Design review: a minibinder against an RNA-binding S4 domain protein

The target was an RNA-binding S4 domain-containing protein from the Terrabacteria group: MRVDKYLQISQLVRRRVMAQRLCDAGRIQINERRAKPAAPVAVGDVLDVNLGERRLRVRVLHLPASPREAARTAPFEILDQERTGRWP

The starting design was an 89-residue minibinder: QEIFAYWAKLGKDDFTPERFSEFMQELKKYESKDAVEEFEKFEKLLEEGNYEEAYDMIEELFENAKTEEEIDIALLYLNFFIDFIAANQ

Backbone model:
């Protein structure tokens, strides 16, 4: 599954286009490597989502087939989270 | 589905006059009167509940960004949006 779709279907990013923009801006990493929008995601991967003020690191638990499945069974577990309380 | 529900659980998500003032101070670093006017349009959309249109503005900021400073502006808008949604849900 493409990371841009995974971010959207898992509800980490509301829209797939926004997920693509974040990838292009260098704000998405898979296993500590910058990810292009089409980069594949596998179970056990670590995603780093860096919004500046907010950062979230998650481990992929499963690849949901739909947003409904993602809502029923959490598609990731949070490994680390950070918020600076300062604007970027 | 809740917009950015996971992000809203990250501490310091209070929408306060102090955070707004800090946001405006960061925005002014880009030394543009137009930047303040653009943000006021965005804020008005949020106050009116026009979240889809506000999100469209953020997407356009990212799409048109060509410099790290322009990406930082887009991130300012996104983080403000998340705080606003968290405070108003």

The target site combined an arginine-rich loop (Q11 to R15), a helix (M18 to A25), a stretch from V49 to L56, and a tail ending in W87 and P88. The binder met it with helices 1, 2, 4 and 5. All structures and binding outcomes here were computed, and none was measured. Residues are the binder's unless marked as the target's.

Design 1. E59T and E63P replaced helix 4 residues touching target R15, M18 and R21. In helix 5, L75I replaced a leucine against target R27, L51 and P88, and N79D an asparagine hydrogen-bonded to target L51 and R54. The predicted complex appeared far less stable than the starting one. No reliable binding arrangement emerged, so new contacts could not be assigned. Proline may have disrupted helix 4, and aspartate cannot donate asparagine's hydrogen bond.

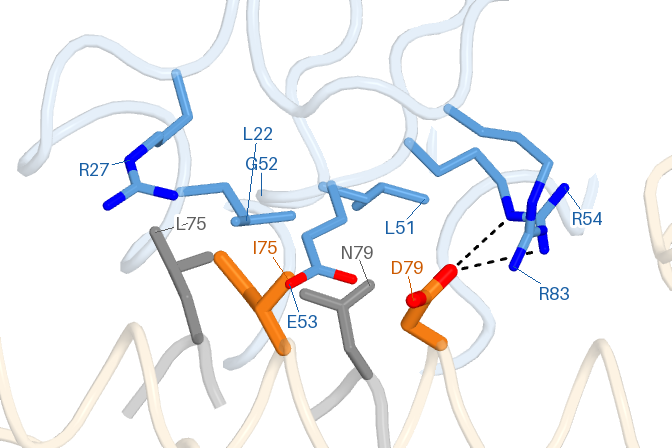
N79D and L75I near target R27, L51 and R54, with old side chains gray, new ones orange and target residues blue. Each close-up shows one of several predicted models, with close polar atoms joined by dashes; the discussion ignores those that don't recur across predictions.

Design 2. E59D shortened an acid that paired with target R15 and touched M18; E68P removed a salt bridge to target R27. The predicted verdict was an improved binder, and both replacements were kept. D59 paired with target R14 as well as R15, while P68 had no lasting contact. The shorter acid probably sat better between the arginines, though it was not tested alone.

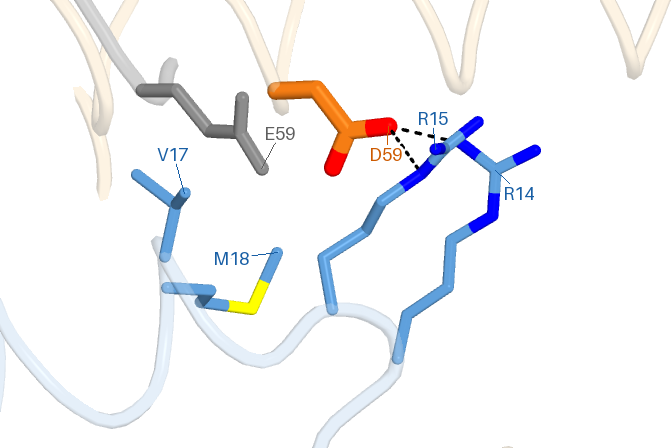
E59D with target R14, R15 and M18.

Design 3. I3L, G11A, I71V and L76V changed residues touching, respectively, target R14, R83 (faintly), R21 and A25, and W87 and P88. The predicted effect on binding was neutral against the best design so far, and they were dropped. L3 added target Q11, A11 remained peripheral, V71 kept its contacts and V76 lost both. Small gains and losses may have cancelled.

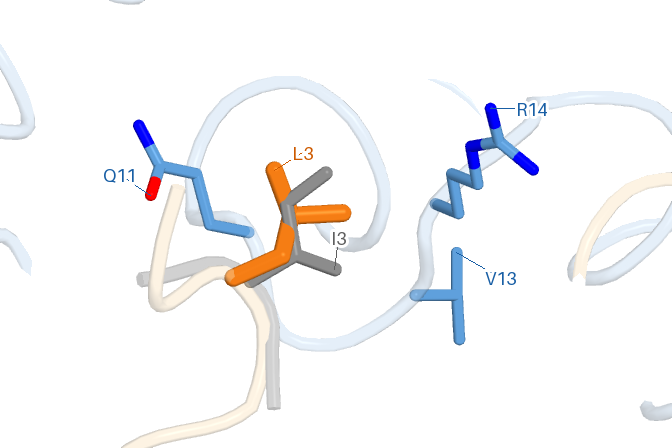
I3L with target Q11, V13 and R14.

Design 4. Y55Q replaced a helix 4 tyrosine lying against target R14, and D83E lengthened a helix 5 acid paired with target R54 and R83. The modelled complex appeared more stable, making this the best design so far. Q55 hydrogen-bonded to target R14 through its side chain, where tyrosine had used its backbone. E83 kept both salt bridges and reached target W87. Either change could have helped.

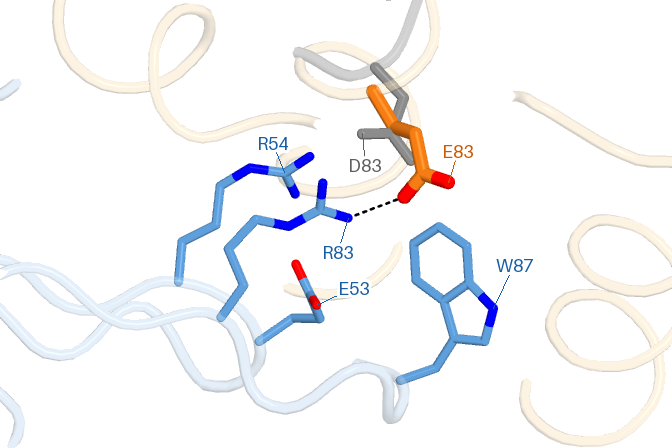
D83E with target E53, R54, R83 and W87.

Design 5. Q55W replaced that glutamine at target R14, and I82Q an isoleucine resting on target R54. The prediction was a greatly impaired binder. Both new residues still touched their arginines, but the hydrogen bonds from position 55 to target R14 and from N79 to target R54 disappeared, as did D56's salt bridge to target R14. Packing alone apparently could not make up for these polar contacts.

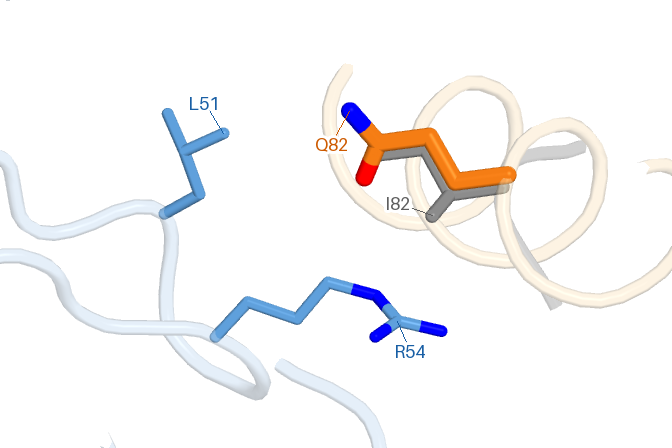
I82Q with target L51 and R54.

Design 6. D59S removed the acid between target R14 and R15, and L76I altered the leucine on target W87 and P88. Predicted binding fell relative to design 4. S59 merely touched target R15, I76 kept only target P88, and R19 lost its hold on the target's tail. Losing a negative charge beside two arginines was a likely cost.

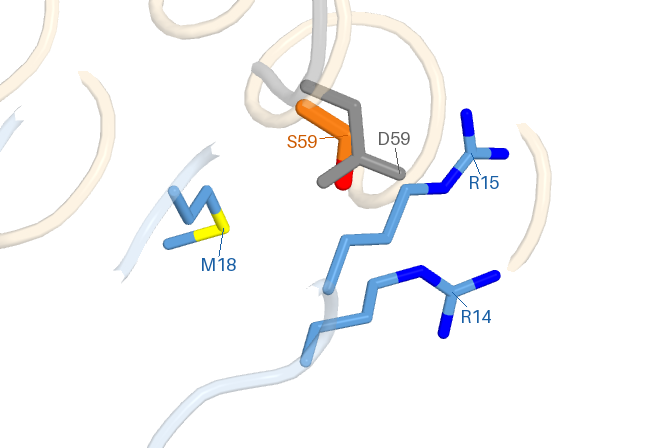
D59S with target R14, R15 and M18.

Design 7. E26P in helix 2 and F80Y in helix 5 replaced two residues lying against target W87. The computed complex appeared less stable than the best design so far. Neither new residue stayed in contact with the target. Proline may have distorted helix 2 and loosened the surface around the tryptophan.

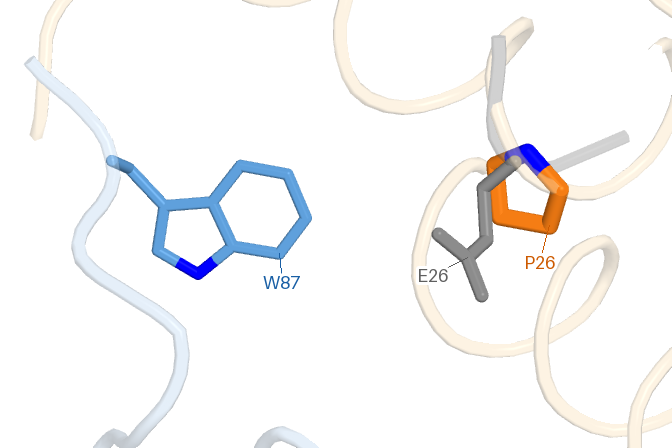
E26P with target W87.

Design 8. R19D reversed the charge of a helix 2 residue that paired with target E53 and hydrogen-bonded to the backbone of target G85 and W87. L76F enlarged the leucine on target W87 and P88. The binder was predicted to be much weaker. D19 made no stable contact, and F76, E26 and N79 all lost target W87. An acid probably suited target E53 poorly, and the tail lost several supports at once.

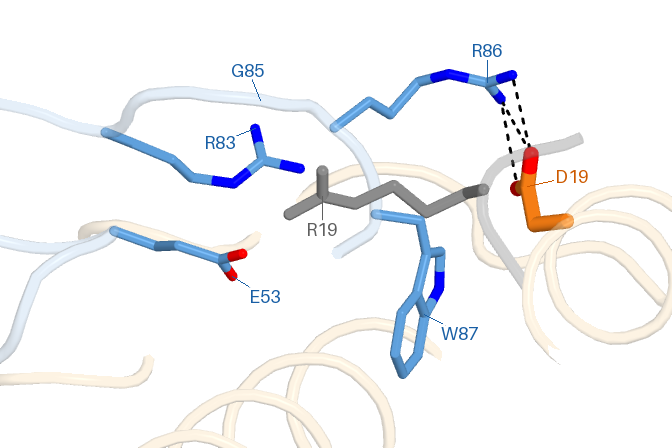
R19D with target E53, R83, G85 and W87.

Design 9. In helix 1, I3F replaced a residue touching only target R14, and Y6I one touching target Q11, L12 and F76. I71V trimmed the residue on target R21 and A25, and Y77F lay off the interface. Predicted binding improved over design 4, and all four were carried forward. F3 spread across target L12, V13, R14, M18 and L51, while I6 gave up target L12. V71 kept its contacts and F77 made none. The ring's reach into this largely hydrophobic patch was the likeliest benefit.

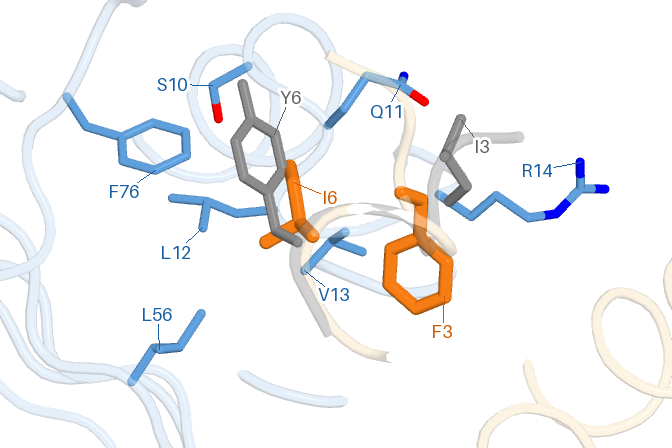
Y6I and I3F with target Q11, L12, V13, R14 and F76.

Design 10. F4Y and F23Y added hydroxyls to rings on target R14 and W87, respectively. E70D lay off the interface, and E83D restored the original acid facing target R54 and R83. The predicted complex appeared more stable, and this became the best design so far. Y23 kept target W87 and gained a hydrogen bond to target E53, a plausible source of the improvement. Y4 and D83 kept their predecessors' partners, and N79 regained a backbone hydrogen bond to target R54.

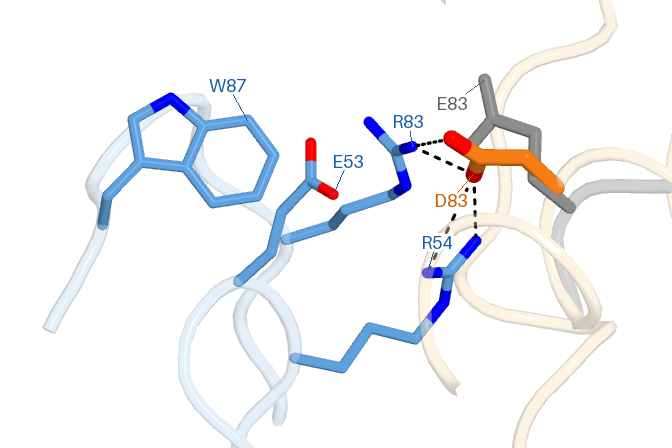
E83D with target E53, R54, R83 and W87.

Design 11. Y4G removed the ring on target R14, and L10F enlarged a residue against target R54, L56 and Q81. F62E and L78M changed residues on or near target M18. The computed verdict was a severely impaired binder. G4 made no contact, F10 lost target R54, and F3 lost target M18, which M78 now touched. E62 and E63 gained salt bridges to target R15, but these apparently could not offset poorer packing and a helix-weakening glycine.

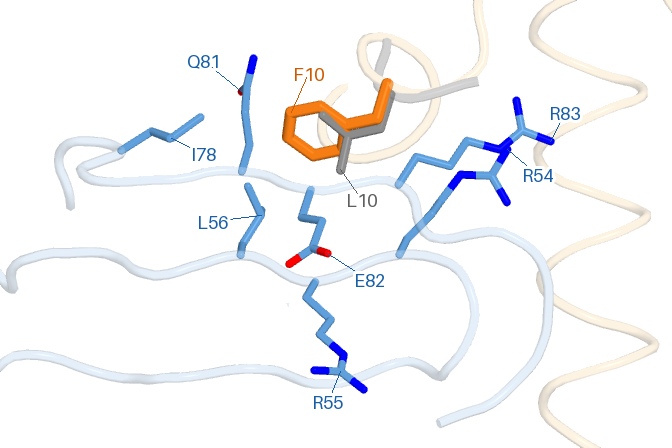
L10F with target R54, L56 and Q81.

Design 12. F3P replaced the ring spanning target L12 to R14, M18 and L51, and I6L the residue on target Q11 and F76. E26K and L76V changed two residues touching target W87. The predicted effect was a reduction in binding. P3 kept only target R14 and L6 only target F76. K26 paired with target E53, but V76 lost the tryptophan and Y23 lost both partners. The thinner packing probably outweighed the new salt bridge.

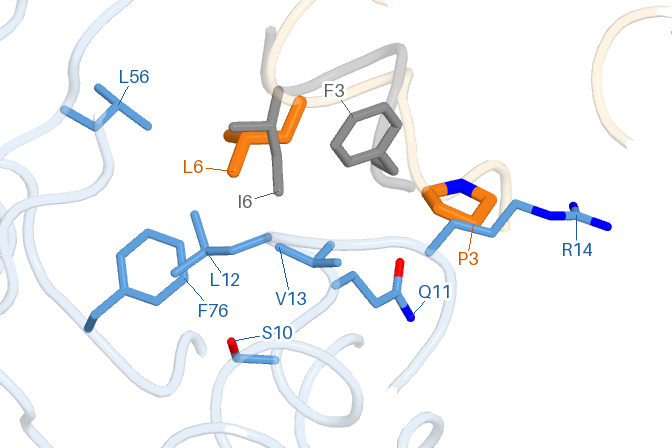
F3P and I6L with target Q11, L12, V13, R14 and F76.

Design 13. F3P again replaced that ring, alongside Y4F at target R14, R19Q at target E53, and D83E at target R54 and R83. The modelled complex appeared less stable than design 10. P3 again touched only target R14, and Q19 lost the salt bridge; both were plausible costs. F4 and E83 kept their contacts, and both had appeared in improved designs.

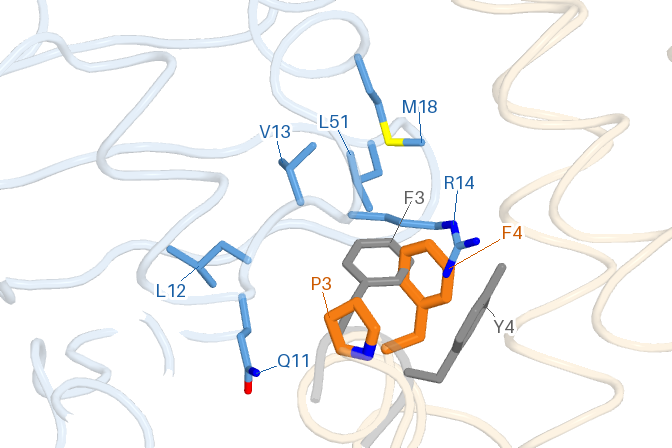
F3P and Y4F with target L12, V13, R14, M18 and L51.

Design 14. F3I and Y23F restored the starting residues at the hydrophobic patch and at target E53 and W87. E26R replaced another contact with target W87, and Q55E the glutamine bonded to target R14. The prediction was a much poorer binder. I3 reached only target R14, F23 lost both partners, and R26 and L76 left the tryptophan. New salt bridges, R26 to target E53 and E55 to target R14, seemingly could not compensate for weakening both regions.

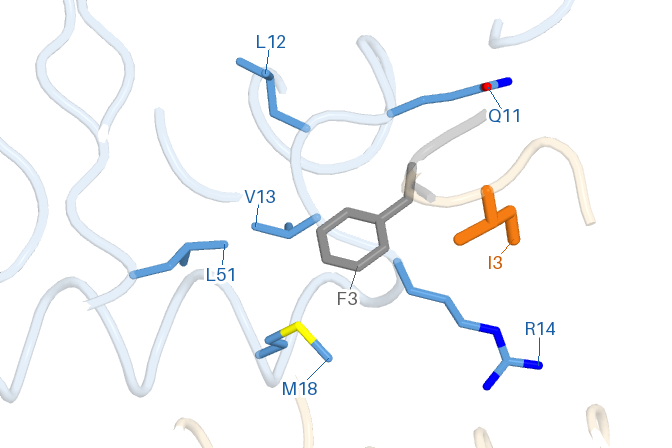
F3I with target L12, V13, R14, M18 and L51.

Design 15. F3L put an aliphatic side chain on the hydrophobic patch, and E26K reversed the charge beside target W87. Predicted binding declined against the best design so far. L3 touched only target R14, while K26 traded target W87 for a salt bridge to target E53. Leucine appeared unable to match the ring's reach, although K26 may have shared the cost.

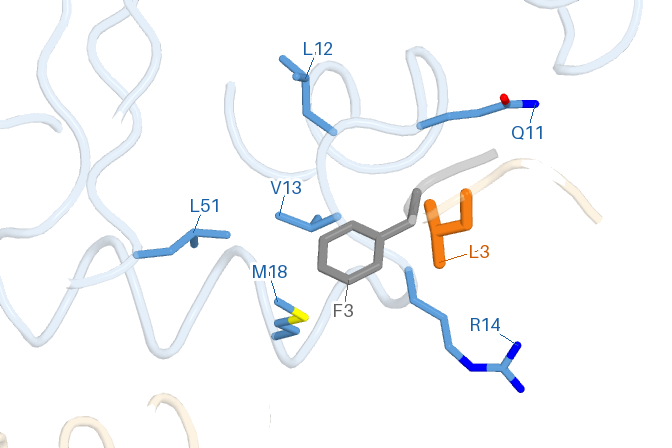
F3L with target L12, V13, R14, M18 and L51.

Design 16. F3V shrank the same ring, and Y30M replaced a helix 2 residue that only grazed target P88. The computed complex appeared less stable. V3 touched target Q11, V13 and R14 but missed L12, M18 and L51, and M30 remained peripheral. This pointed to the lost ring as the main cause.

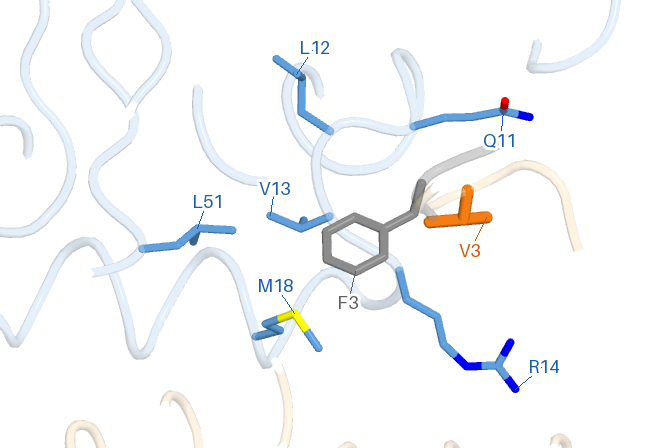
F3V with target Q11, L12, V13, R14, M18 and L51.

Design 10 was the best overall, with a confidently modelled interface and far better predicted binding than the start. It carried I3F, F4Y, Y6I, F23Y, Y55Q, E59D, E68P, E70D, I71V and Y77F: QEFYAIWAKLGKDDFTPERFSEYMQELKKYESKDAVEEFEKFEKLLEEGNYEEAQDMIDELFENAKTPEDVDIALLFLNFFIDFIAANQ

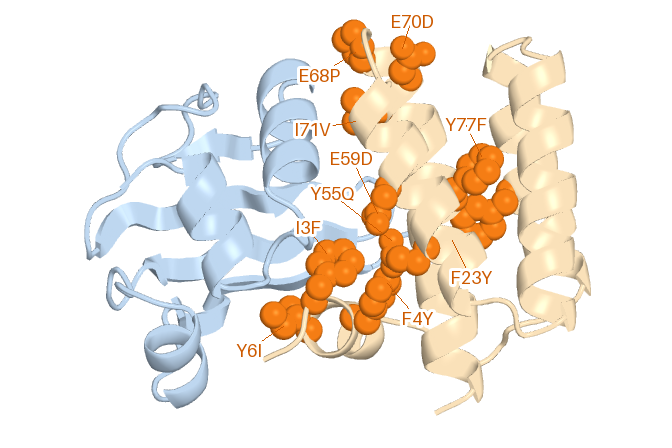
The final complex, with the target pale blue, the binder pale orange and side chains that differ from the start as orange spheres.

The predictions favored an aromatic ring at position 3 to cover target L12, V13, M18 and L51, beside W7, never replaced, on target V49 to L56. Around target R14 and R15, they favored aspartate at 59 and glutamine at 55. Target E53 was met by R19 and Y23, and target W87 by Y23, E26 and L76. N79 hydrogen-bonded to target L51 and R54, and either acid at 83 paired with target R54 and R83. F62 and L75 supplied further hydrophobic packing.

The predictions disfavored smaller residues at 3, loss of charge at 19 or 59, proline at 26 or 63, a basic residue at 26, and salt bridges gained at the expense of packing. Because every design combined replacements, these preferences remained inferences.